Tuning a minibinder against an NADH-dependent flavin reductase

The binder covered a patch of a Pseudomonadota NADH-dependent flavin reductase where helices, strands and loops meet. The patch included an arginine-bearing helix, a loop containing glycine, lysine and proline, and strands presenting aromatic and small side chains. All structures and binding outcomes described here came from a predictive model, and none were measured.

Target sequence: MLQSMTSRPPASDALRQGASTDEQTTPAFTAREFRNAMGQFATGVVVISTEIGGEPHAMTANAFMSGSLEPPLVLVSVACTARMHEKIRNAGMFGISVLAHGQDDISQHFAGKPSERYAPVFERVGGVPVIEGAAVRLAAQLRHAYPCGDHTLFVGEVHEMFTHTDAPQPLLFHAGRYGRLAESN

Starting binder sequence: MIDLKPYVNVNSEIDREALAEVQKIMRESIGVDLAKAKEYFEYLREDPDMLEDLKSGKVTFGEFNLFMQI

Backbone model:
Amino acid sequence: MLQSMTSRPPASDALRQGASTDEQTTPAFTAREFRNAMGQFATGVVVISTEIGGEPHAMTANAFMSGSLEPPLVLVSVACTARMHEKIRNAGMFGISVLAHGQDDISQHFAGKPSERYAPVFERVGGVPVIEGAAVRLAAQLRHAYPCGDHTLFVGEVHEMFTHTDAPQPLLFHAGRYGRLAESN
Amino acid sequence: MIDLKPYVNVNSEIDREALAEVQKIMRESIGVDLAKAKEYFEYLREDPDMLEDLKSGKVTFGEFNLFMQI
């Protein structure tokens, strides 16, 4: 009777929970189709970082969002198989660097392709390494880690944050490609 | 660097192209272990458009790897 005004949830493992119904509406789309559809949602690009035993570790990602104002929470979704997954749990803290346009070499470096042009430089914020020159650099204490299918949703409470004084244009990711905002708009 | 070929099944022309492209990624990148390489191969054998974009350089490995995190 009281139907939600929202459409059906996107197809996922959550939709396959048989607790309420077995609707036989298993999604008619492939993993490839899902990834392509999600790629239409333009995002910024972040580097997730942490430190274990004095050693910095970092991973490029785009599955980042703000989660709350009070307390100030951010979220990242990290594959259970990624090396960063266990490092975040072990460190209990992580950094986020919101990349600026022109930092695509840094993004590619922490996605596994080292840049010949330059190596990224870390600075320290709130007890964690972050990427120098990023548009936003923040440090967060790990507060929650929720199972999220084949990912874990890590929730961090931000205890220190800096924004680049020049307010640089963002590095964007859309349809599997880096992008940037159009000029003069 | 580990040779990927003994760890995957290559049954078609697309499979040969995917293997060659992943082997190129393994030579040119850091941090791509065997498990990751197998994952890329299994995806690219099923996505000829992405495979062609990687081969031509229209899509970089960094872009592909970020795309694969979804």

The 70-residue starting design was the first baseline, and each mutant was made from the baseline and compared with it. Substitutions always refer to the binder.

The first mutant was E28D/I70N. Binder Glu28 only grazed target Pro114, while the terminal Ile70 lay against target Phe34, Arg35 and Met38. Predicted affinity was essentially unchanged, and the baseline stayed. Asp28 had no lasting contact, and Asn70 merely brushed target Phe34, Arg35 and His151, suggesting that the terminal hydrophobic packing was dispensable.

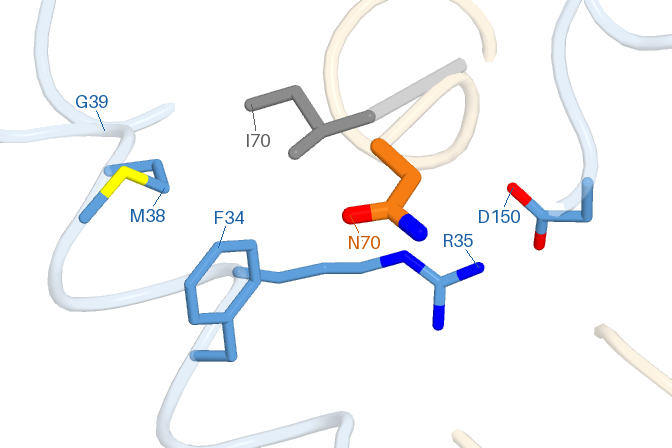
I70N near target Phe34, Arg35 and Met38, with the old side chain gray, the new one orange and target residues blue. Dashes in these pictures mark polar contacts in a single prediction; the text follows the consensus of the predictions, so the two can differ.

E28K/E63L changed Glu28 again, along with Glu63 in the binder's fourth helix. Glu63 rested on target Phe173, Arg177 and Tyr178, forming a salt bridge with Arg177 and a hydrogen bond to the Tyr178 backbone. The modelled interaction got weaker, and the pair was dropped. The mutant could not be placed reliably, so its contacts were unknown. Leucine cannot make glutamate's polar bonds, a plausible cause, though Lys28 may have contributed.

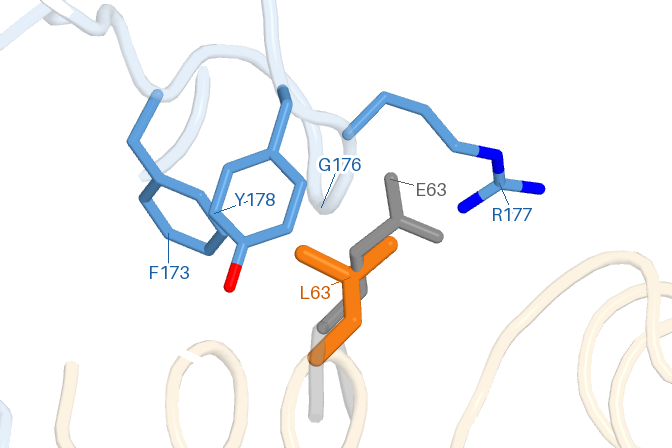
E63L beside target Phe173, Arg177 and Tyr178.

V59I/E63Y replaced the same glutamate and binder Val59, a loop residue lightly touching target Gly176 and Arg177. This pair was expected to reduce affinity and was discarded. Again the binding arrangement was uncertain. A bulky, neutral tyrosine may be a poor stand-in for glutamate, but its effect was not separated from that of Ile59.

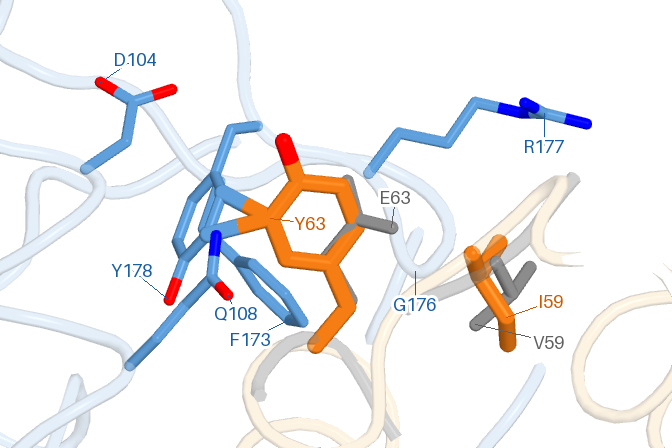
V59I/E63Y near target Gln108, Phe173, Arg177 and Tyr178.

In I30H/Y43D, the outgoing Ile30 touched target Pro114 and shared a backbone hydrogen bond with Gly112, while Tyr43, in the binder's second helix, leaned on target Arg32. The modelled interaction held level, leaving the baseline in place. His30 preserved both contacts, as backbone bonding need not depend on the side chain. Asp43 only skimmed target Arg32 and Arg35, with no evident net cost.

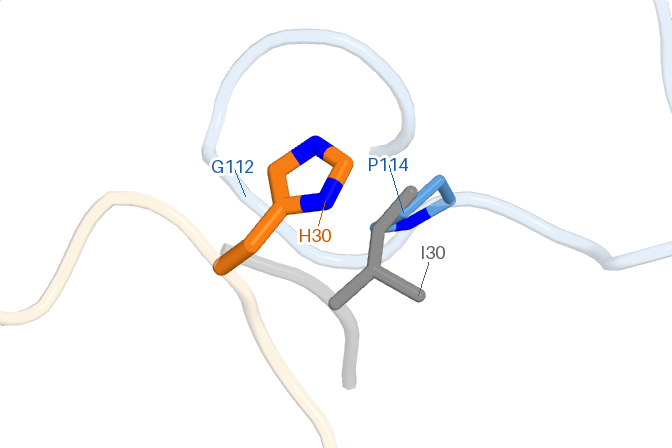
I30H next to target Gly112 and Pro114.

R45S/N65L altered binder Arg45, which had no persistent target contact, and Asn65, which hydrogen-bonded to the backbone of target Ala111. The pair was expected to enhance affinity and became the baseline. Ser45 stayed clear of the target, while Leu65 settled against Ala111 and Gly112. Binder Glu28 and Lys58 now lay against target Lys113 and Arg177, respectively, while binder Phe61 left Gly112 and Leu66 left Asn62. The helix may have seated differently, although neither substitution could be credited alone.

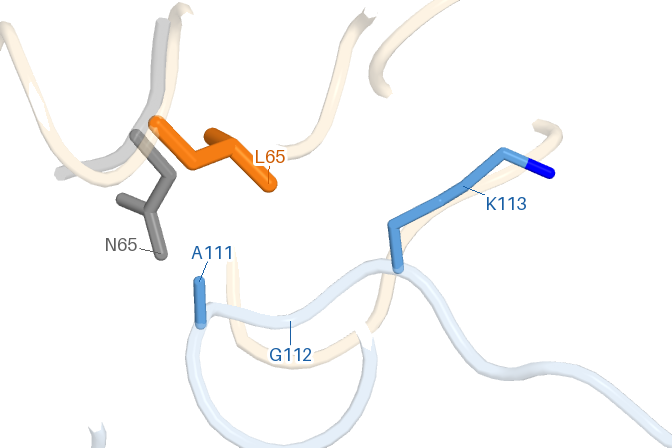
N65L alongside target Ala111, Gly112 and Lys113.

E63D shortened the glutamate that lay across target Phe173, Arg177 and Tyr178 and bonded to the Tyr178 backbone. The modelled interaction became much weaker, so Glu63 was retained. Asp63 still touched Tyr178, but its hydrogen bond went to target Gln108, and it no longer lay against Phe173 or Arg177. Since the charge was the same, the missing methylene group probably mattered for both reach and packing.

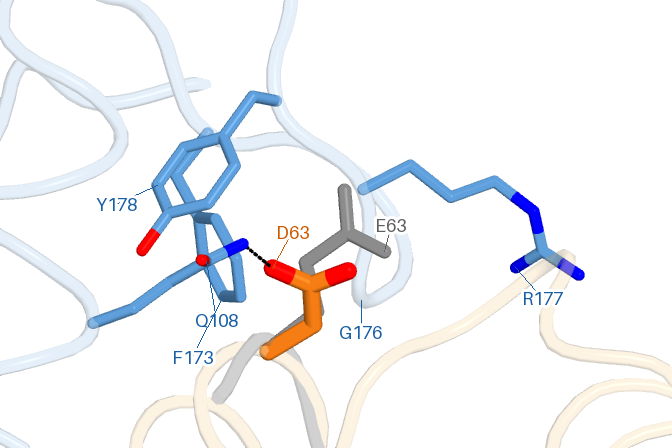
E63D among target Gln108, Phe173, Arg177 and Tyr178.

E28Q/E39K replaced two binder glutamates that formed salt bridges in this baseline, Glu28 with target Lys113 and Glu39 with target Arg35. Expected affinity hardly moved, and the pair was not adopted. Gln28 still rested on Lys113, whereas Lys39 had no stable partner. Such bridges may contribute little when water competes for the charges.

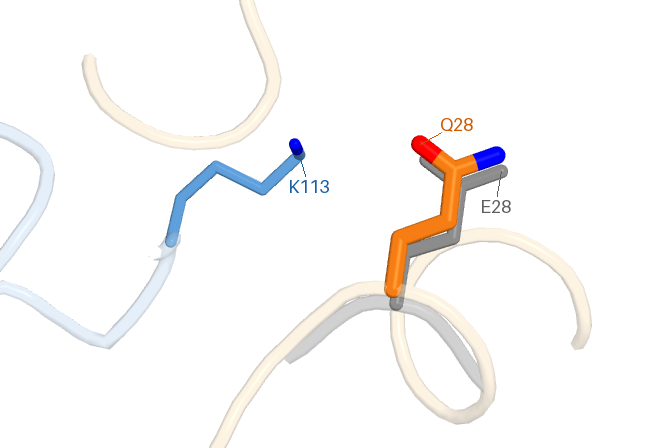
E28Q beside target Lys113.

F61I exchanged an aromatic ring in the binder's fourth helix, then resting on target Lys113, for a branched aliphatic group. The modelled interaction got stronger, and Ile61 was carried forward. It also lay against Lys113, while binder Asp47 gained a salt bridge with target Arg32 and a hydrogen bond to Asn36. Isoleucine may fit the lysine's hydrocarbon stem better, letting the binder settle more favorably elsewhere.

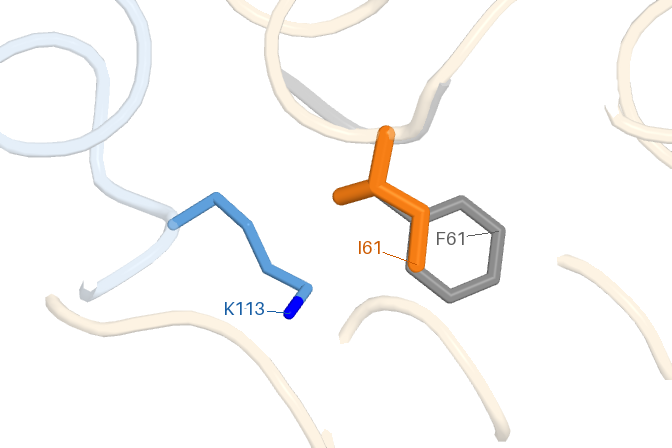
F61I beside target Lys113.

Y43S/I61Q replaced that isoleucine on target Lys113 together with binder Tyr43, which now contacted target Arg32 and Arg35 and hydrogen-bonded to Asn36. A large reduction in affinity was predicted, and the baseline stood. Ser43 scarcely reached Arg32. Gln61 kept contact with Lys113 and added a hydrogen bond, but the Asp47 salt bridge and Glu28 packing disappeared. Because an earlier mutant had tolerated losing Tyr43, the polar residue at 61 was a reasonable suspect, though an unproven one.

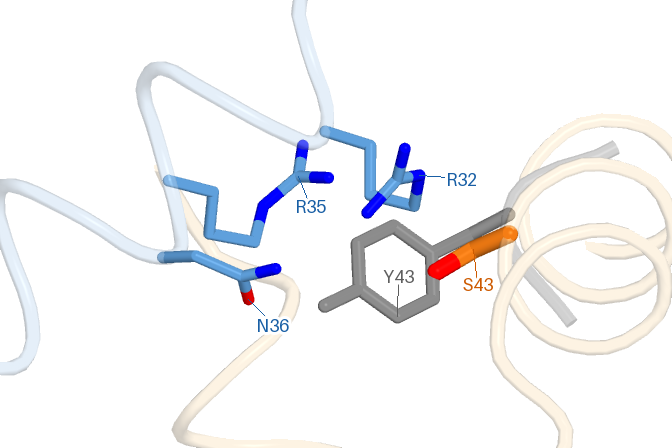
Y43S facing target Arg32, Arg35 and Asn36.

I61V/G62A trimmed the side chain on target Lys113 and added a methyl group to binder Gly62, which sat just within reach of target Gln108, Ala111, Lys113 and Tyr178. These substitutions were expected to reduce affinity and were set aside. Val61 stayed on Lys113, and Ala62 pressed against Gln108 and Lys113. Binder Thr60 lost its hydrogen bond to Gln108, and Leu65 came away from Ala111. The methyl may have propped the helix off the surface, or valine may have been too small.

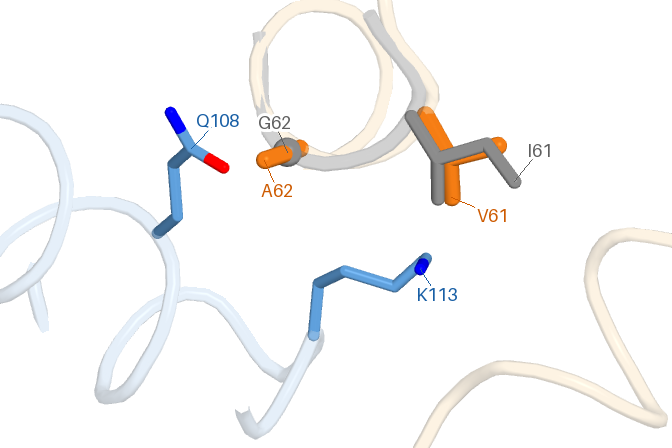
I61V/G62A near target Gln108 and Lys113.

E63K reversed the charge of the residue nestled against target Phe173, Arg177 and Tyr178. The modelled interaction weakened sharply, and the substitution was rejected. Lys63 touched only Tyr178 and lacked the backbone hydrogen bond. A new salt bridge from binder Asp53 to Arg177 did not compensate. Together with the aspartate result, this suggested that the site needed both glutamate's length and its carboxylate.

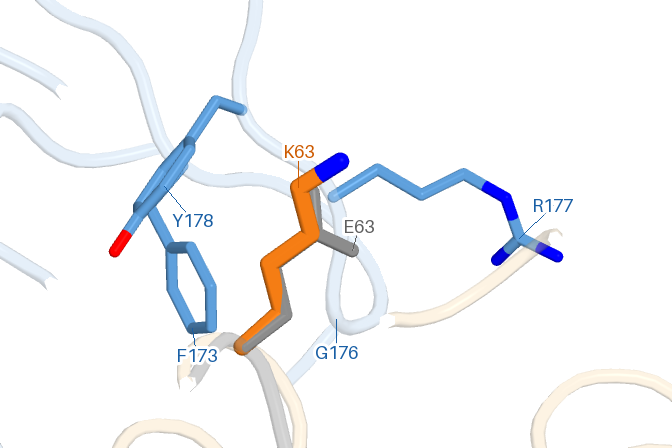
E63K beside target Phe173, Arg177 and Tyr178.

D15E/I30V changed binder Asp15, a first-helix residue without lasting target contact, and Ile30, which touched target Pro114 and bonded to Gly112 through its backbone. An enhancement of affinity was expected, making this the new baseline. Glu15 remained out of contact. Val30 kept the backbone bond but rested on Gly112 in place of Pro114, and binder Tyr43 gained packing against target Asn36. The smaller side chain may have allowed a closer approach, though Glu15 could also have helped by favoring the helix.

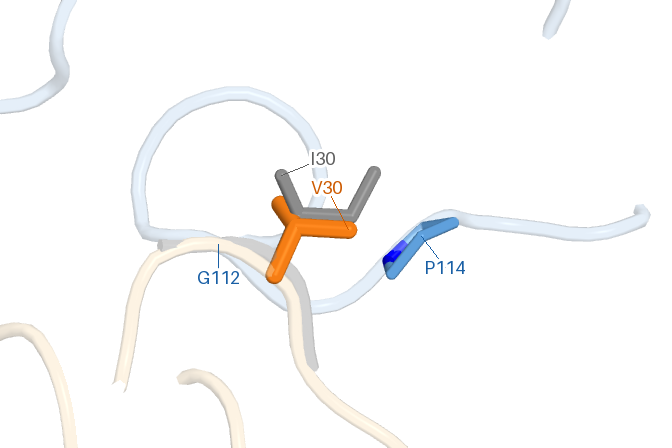
I30V next to target Gly112 and Pro114.

E39K, now on its own, replaced the binder glutamate that lay against target Arg35 and formed a salt bridge with it. The modelled interaction was about as strong as before, and Glu39 was kept. Lys39 put a positive charge near the arginine without apparent penalty, supporting the inference that this bridge was optional.

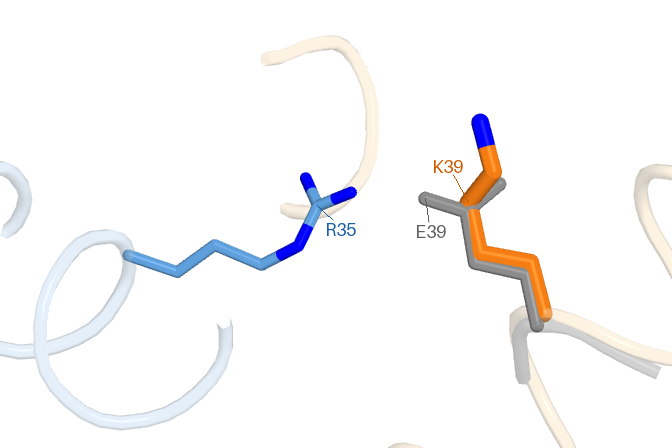
E39K facing target Arg35.

E39Y/K58L replaced that glutamate and binder Lys58, which lay along target Arg177 despite their like charges. Predicted affinity fell, so neither substitution was retained. Tyr39 hydrogen-bonded to Arg35, and Leu58 maintained contact with Arg177. However, binder Tyr43 lost its packing on target Asn36, Asp47 lost its hydrogen bond there, and Ile70 left Phe34. The larger tyrosine may have disturbed this edge, but Leu58 could equally have been responsible.

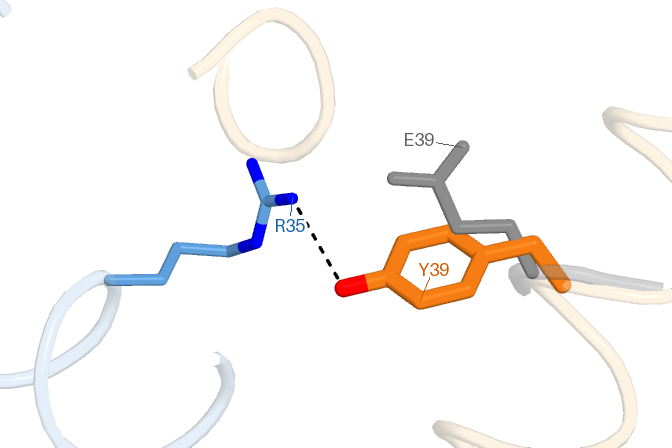
E39Y facing target Arg35.

L65K put a charged side chain where leucine covered target Ala111 and Gly112. Expected affinity stayed roughly the same, as did the baseline. Lys65 hydrogen-bonded to the Gly112 backbone, and contacts around target Lys113 rearranged. A polar bond apparently could stand in for leucine's packing, so the position did not strictly require a hydrophobic residue.

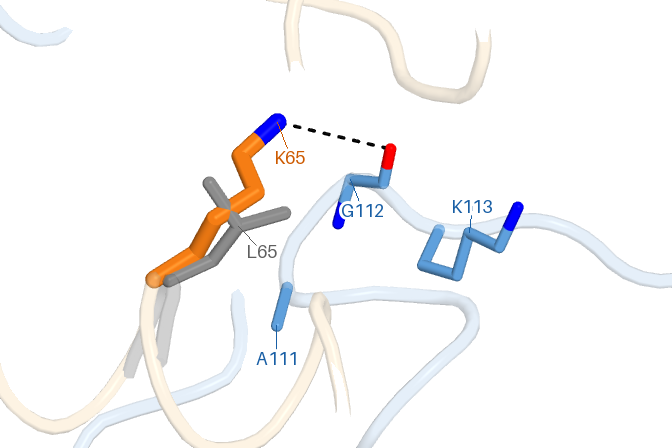
L65K alongside target Ala111, Gly112 and Lys113.

I61F/L65N restored two starting residues, removing Ile61 from target Lys113 and Leu65 from Ala111 and Gly112. The modelled interaction got far weaker, and the reversal was discarded. Phe61 moved onto Gly112, and Asn65 again bonded to the Ala111 backbone. Binder Glu28 lost its packing and salt bridge with Lys113. This agreed with the earlier gains and suggested that the two positions helped set how the helix met the target loop.

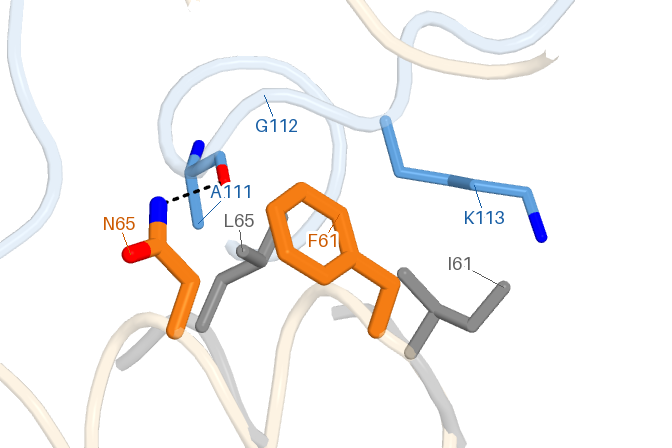
I61F/L65N near target Ala111, Gly112 and Lys113.

The best design carried D15E/I30V/R45S/F61I/N65L. Its modelled interface was confident, and its expected affinity was far higher than that of the starting design.

Final binder sequence: MIDLKPYVNVNSEIEREALAEVQKIMRESVGVDLAKAKEYFEYLSEDPDMLEDLKSGKVTIGEFLLFMQI

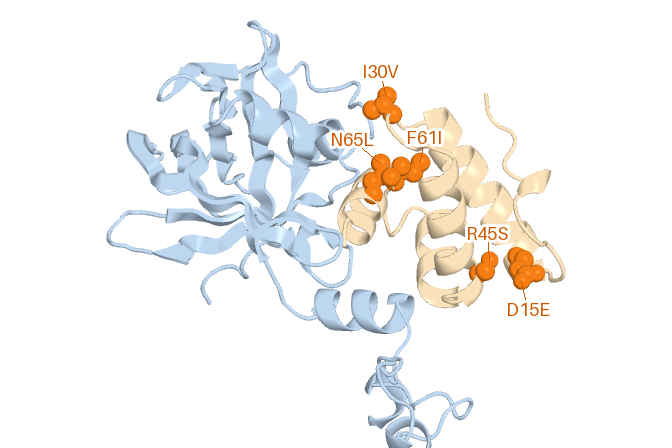
The final complex, with the target pale blue, the binder pale orange and side chains that differ from the start shown as orange spheres.

For this target, the predictions favored an interface built around the binder's fourth helix. The clearest preference was for glutamate at 63, lying on target Phe173, Arg177 and Tyr178 and bonding to the Tyr178 backbone. They also favored isoleucine over phenylalanine at 61, against target Lys113, and leucine or lysine at 65, beside Gly112. Valine at 30, with its backbone bond to Gly112, and glycine at 62 belonged to the preferred combination, though neither was tested alone. Binder Leu66 on target Val45, Thr60, Ala61 and Phe173, and Phe67 on Arg35, Phe173 and Gly176, supplied hydrophobic contacts that were never varied. The salt bridges from binder positions 28 and 39 appeared optional. The predictions argued against shortening Glu63 or reversing its charge and, less certainly, against a polar residue at 61 or added bulk at 62.